Reshaping a minibinder against a bacterial CoA-binding protein

The surface this binder covered was mostly loops, rich in lysine, arginine and histidine, with a little strand and helix alongside. It belongs to a bacterial CoA-binding domain-containing protein, and the binder was a helical minibinder of 78 residues. Every structure and outcome here came from prediction, and none from an experiment.

Target sequence: MLDSKTAIEWIKKHKKVAIVGLSPKDDRPSYHVGQFLMAQGFEVTPIHPAHAEILGRPAKASLAQLAPGEIDWLDLFLNPSRLMDLLPEITRLKPGMVWCQLGVVDEEFNRKVEALGVLLVSDRCPKIEWRS

Starting binder: SMKERVQRFFGDFEIVLKNFAVFLQLGMGDDEDDIREFAEYAQREAGISAESFRRILAEVKRRHRDPEALRRFIQSLL

Each trial mutated the template, meaning the best design so far, and was compared with it. Mutations are always in the binder, and target residues are marked as such.

Trial 1 combined L26K and P67H. L26, in helix 2, rested against target V20, while P67 grazed target R82. The variant was predicted to bind far worse, with no reliable pose. Putting a charge against a greasy valine was a plausible cause, though P67H may have contributed.

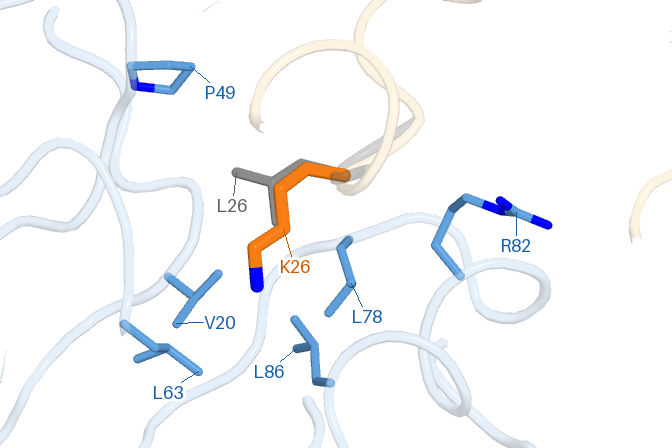
L26K overlaid on the template's pose near target V20, L78 and L86, with the old side chain gray, the new one orange and target residues blue. In every panel, a dashed line is a polar contact in that particular model; the discussion ignores those that don't recur across predictions.

Trial 2 paired N19D with F38V. N19 lay against target P49 and hydrogen-bonded to its backbone; F38, in helix 3, brushed target P49 and A50. The pair underperformed badly in silico and could not be placed confidently. Aspartate cannot donate a hydrogen bond as asparagine can, and valine has less reach than phenylalanine, so either could have mattered.

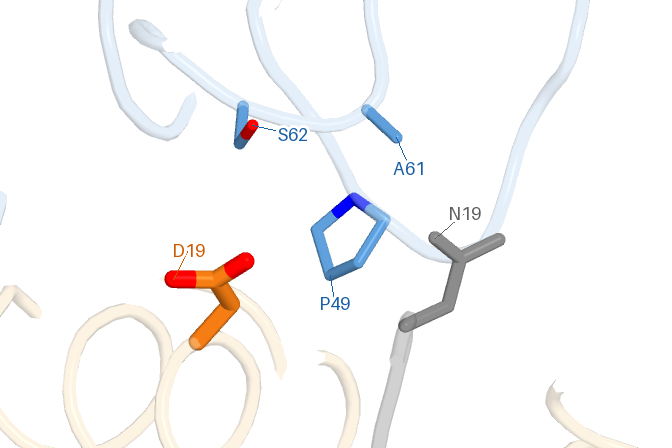
N19D overlaid on the template's pose beside target P49, A61 and S62.

Trial 3 brought E4R, V22A, H64E and L70Y. V22 sat against target P49 and S62, L70 against target R82, and the others had no steady partner. The variant outperformed the start in silico and became the template. A22 and Y70 touched only lightly, but E64 and D30 gained salt bridges to target R82, R71 paired with target D85, and F38 settled onto target P49. Better charge pairing may explain the gain, though no single mutation could be credited.

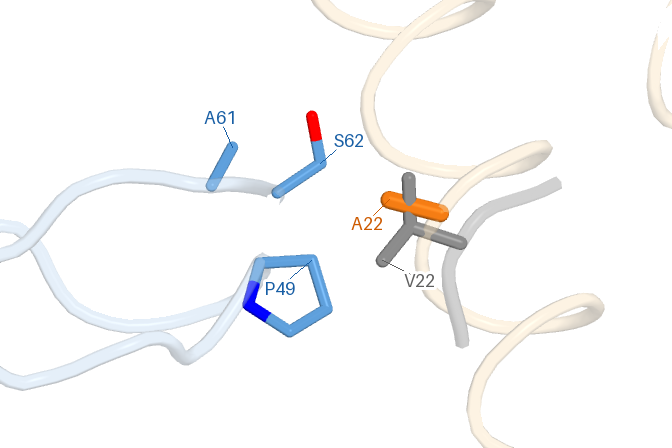
V22A beside target P49, A61 and S62.

Trial 4 tried L24F, where leucine skimmed target R82, and L26Y, at the contact with target V20. Binding was predicted to weaken. F24 remained peripheral, while Y26 reached target V20, I47, S62 and L86 and hydrogen-bonded to the backbone of target L63. These richer contacts did not explain the loss.

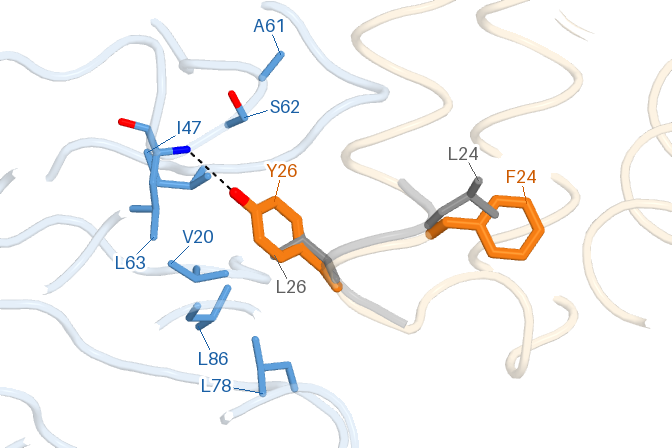
L26Y and L24F, with target V20, I47, S62, L63 and L86.

Trial 5 made Q25K, E37Q, F38I and E64M. Q25 lightly touched target R82, D85 and L86; E37 bonded to target K25 and H51; F38 covered target P49 and A50; E64 paired with target R82. The set was predicted to bind much worse, and its placement was uncertain. Removing acids and adding a lysine probably suited this basic surface poorly.

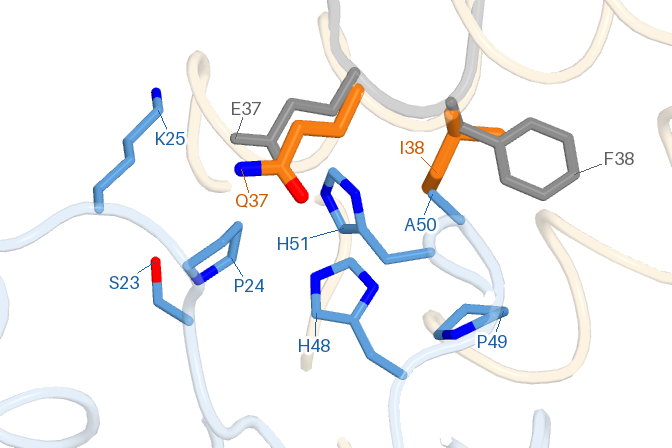
E37Q and F38I overlaid on the template's pose near target K25, P49, A50 and H51.

Trial 6 joined L24W, on the fringe of target R82, to M28L, where a loop methionine nestled against target H48 and P49. Predicted binding weakened sharply, leaving no dependable pose. Branched leucine may have fitted less well than flexible methionine, or tryptophan may have been too bulky.

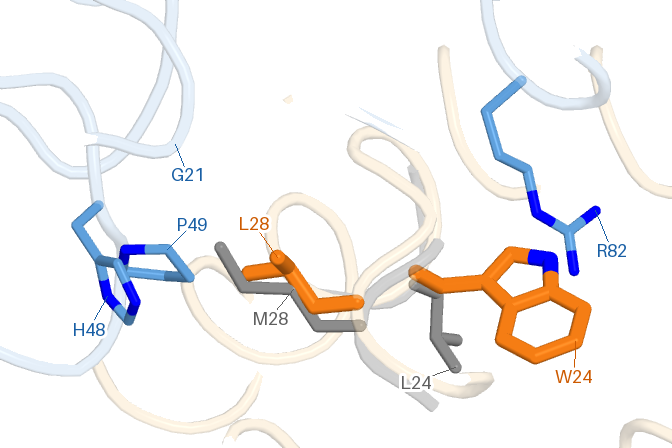
M28L and L24W near target G21, H48, P49 and R82.

Trial 7 tested N19E and L26I, at the hydrogen bond to target P49 and the contact with target V20. The design fell far below the template in silico, without a trustworthy pose. Glutamate lacks asparagine's donor group, and isoleucine branches closer to the backbone than leucine, so both were suspects.

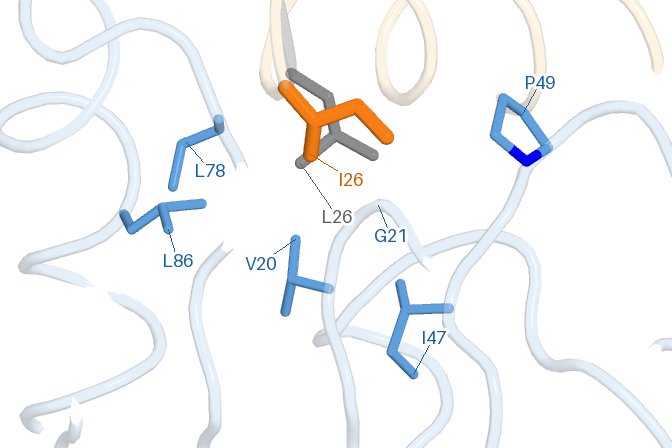
L26I near target V20, L78 and L86.

Trial 8 introduced D31Q, D33E, F38L and R44D. D31 formed a salt bridge with target R28, and D33 with target K25 and R28. F38 lay on target P49 and A50, and R44 just reached the latter. Much weaker binding was predicted, with no clear placement. Losing an acid or the aromatic ring could have been responsible.

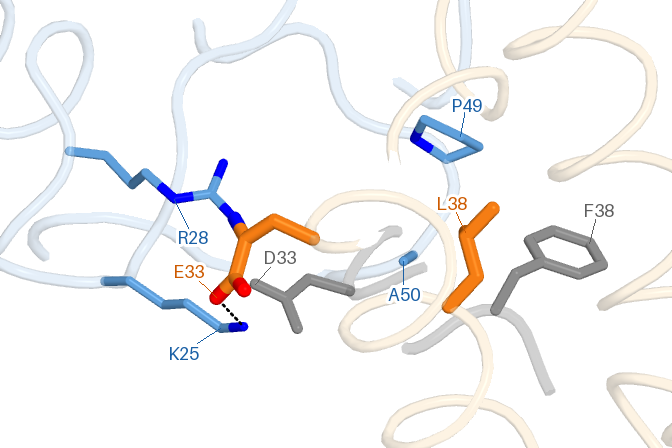
D33E and F38L with target K25, R28, P49 and A50.

In trial 9, D30A and E37L replaced the acids paired with target R82 and K25, respectively; E37 also hydrogen-bonded to target H51. The variant underperformed severely in silico and found no convincing pose. Neither new side chain can make such bonds, which likely accounted for the drop.

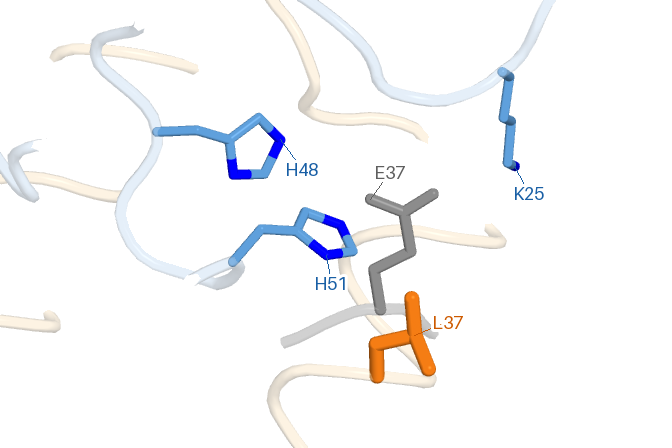
E37L overlaid on the template's pose near target K25, H48 and H51.

Trial 10 used M28F and E64F, changing the contact with target H48 and P49 and a salt bridge to target R82. It was predicted to bind far worse. F28 kept methionine's partners and added target G21, while F64 had no lasting contact. The rigid ring at 28 may have fitted awkwardly, but the contacts did not settle the cause.

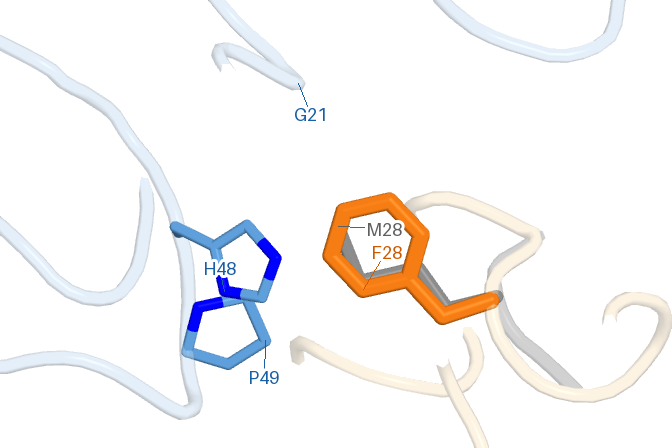
M28F against target G21, H48 and P49.

Trial 11 combined R36E and S76A. R36, in helix 3, sat close to the likewise positive target K25, and S76 had no regular partner. The pair was predicted to strengthen binding and was carried forward. Neither new residue held a steady contact, so relief of charge repulsion was the likeliest reason, although R36E was not tested alone.

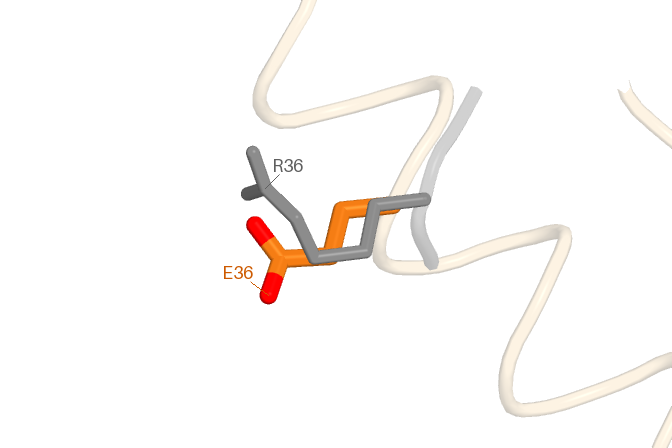
R36E, with no target residue close enough to draw.

Trial 12 made Q7R, away from the interface, and D33E, where aspartate bridged target K25 and R28. It underperformed in silico. E33 kept the bridge to target R28 but lost target K25 and approached the negative target D27, while E64 lost its own salt bridge. The longer side chain may have misplaced the charge.

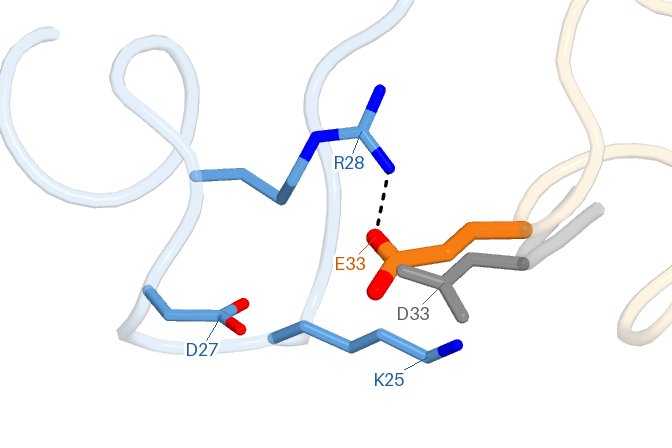
D33E among target K25, D27 and R28.

Trial 13 carried Q25L, S52D, E64D and L77V. Q25 hydrogen-bonded to the backbone of target D85 and leaned on target L86, E64 paired with target R82, and the others made no steady contact. Predicted binding was worse. L25 merely rested on target D85, D64 lost the salt bridge, and A22 slipped off target P49. The missing polar bonds may have contributed.

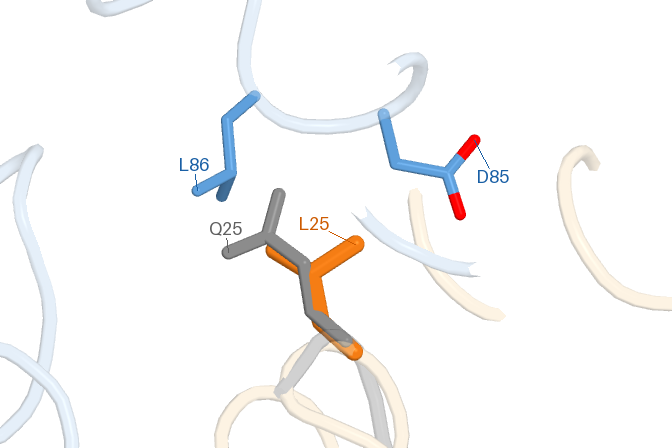
Q25L beside target D85 and L86.

Trial 14 paired D34S, at a salt bridge to target R28, with Y70M, where tyrosine grazed target R82. The mutations were predicted to weaken binding. M70 lay against target R82, but D30 and E64 lost their bridges to it, and S34 found no partner. Poorer charge pairing was a reasonable explanation.

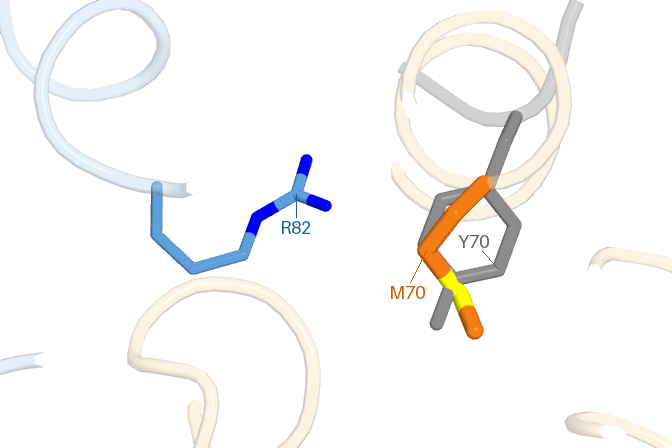
Y70M beside target R82.

Trial 15 added I15E, at a position without steady contact, and revisited E64F, at the salt bridge to target R82. This variant outperformed the template in silico and replaced it. Neither new residue engaged the target, so any benefit was probably indirect. L26 gained target L78, D30 hydrogen-bonded to target S81, and D33 packed against target R28, while A22, Q25 and D31 lost contacts. The bridge from E64 thus looked dispensable, pointing to M28F as the problem in trial 10.

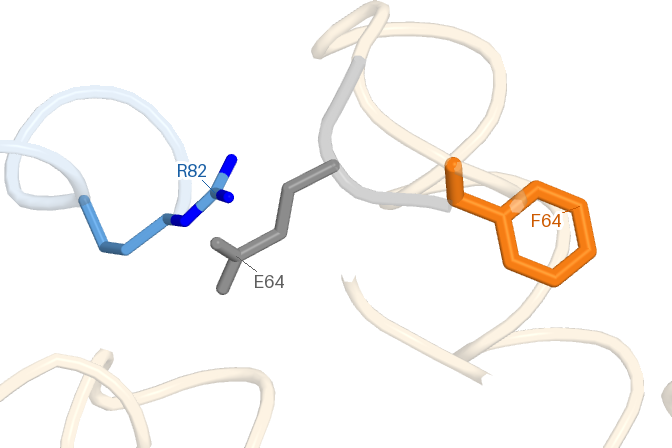
E64F near target R82.

Trial 16 made R4E, Q43R, K61L and Y70L. Only Y70 had a steady contact, against target R82. The design was predicted to bind worse. L70 hardly reached that arginine, the other new residues made no contact, and the recent gains at L26, D30 and D33 disappeared. Tyrosine's broad ring may suit arginine better, though the effect was not isolated.

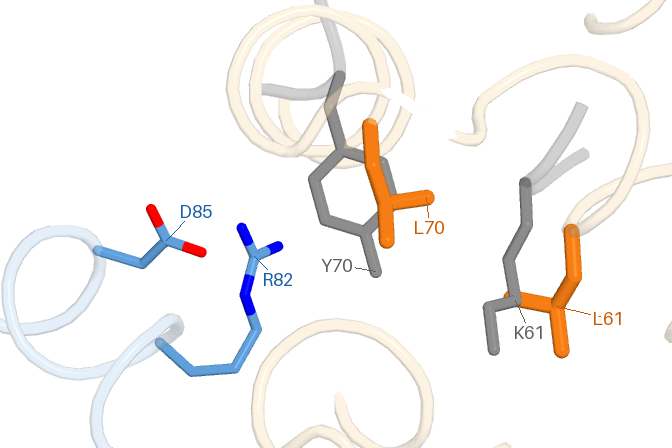
Y70L and K61L near target R82 and D85.

Trial 17 combined M28H and E37Q. M28 lay on target H48 and P49, while E37 hydrogen-bonded to target S23 and H51, rested on target K25 and paired with target R28. The variant underperformed in silico. H28 kept methionine's partners, but Q37 retained only target H51, and L26 lost target V20 and L78. Neutralizing E37 probably contributed.

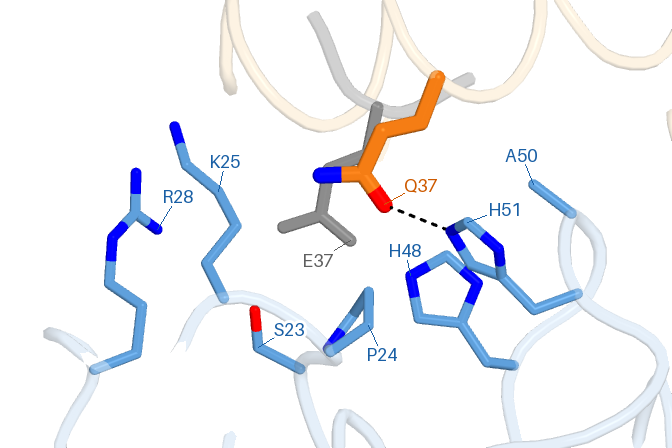
E37Q among target S23, K25, R28 and H51.

The best design came from trial 15 and was predicted to bind far better than the start, with a confidently modelled interface. It carried E4R, I15E, V22A, R36E, H64F, L70Y and S76A.

Final binder: SMKRRVQRFFGDFEEVLKNFAAFLQLGMGDDEDDIEEFAEYAQREAGISAESFRRILAEVKRRFRDPEAYRRFIQALL

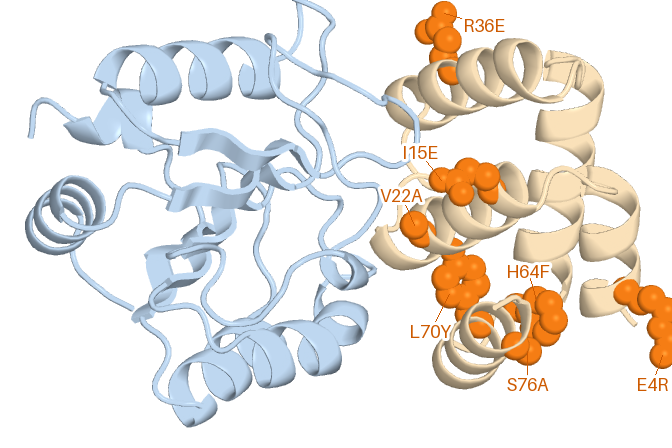
The final complex, with the target pale blue, the binder pale orange and side chains that differ from the start as orange spheres.

For this target, the predictions favor a well-fitted nonpolar center: leucine at binder position 26 against target V20 and L78, methionine at 28 against target H48 and P49, and aromatic F38 and Y41 over target P49 and A50. N19 and R44 add hydrogen bonds to the target's backbone there. Around that center, they favor acids, with D33 and E37 facing target R28, E40 facing target K25 and D30 bonding to target S81, plus a tyrosine at 70 against target R82.

They disfavor a positive charge near target K25, an acid at 19, a neutral residue at 37, a longer acid at 33, and swaps at 26, 28 or 38, even conservative ones. Because mutations always came in groups, these remain inferences about each position.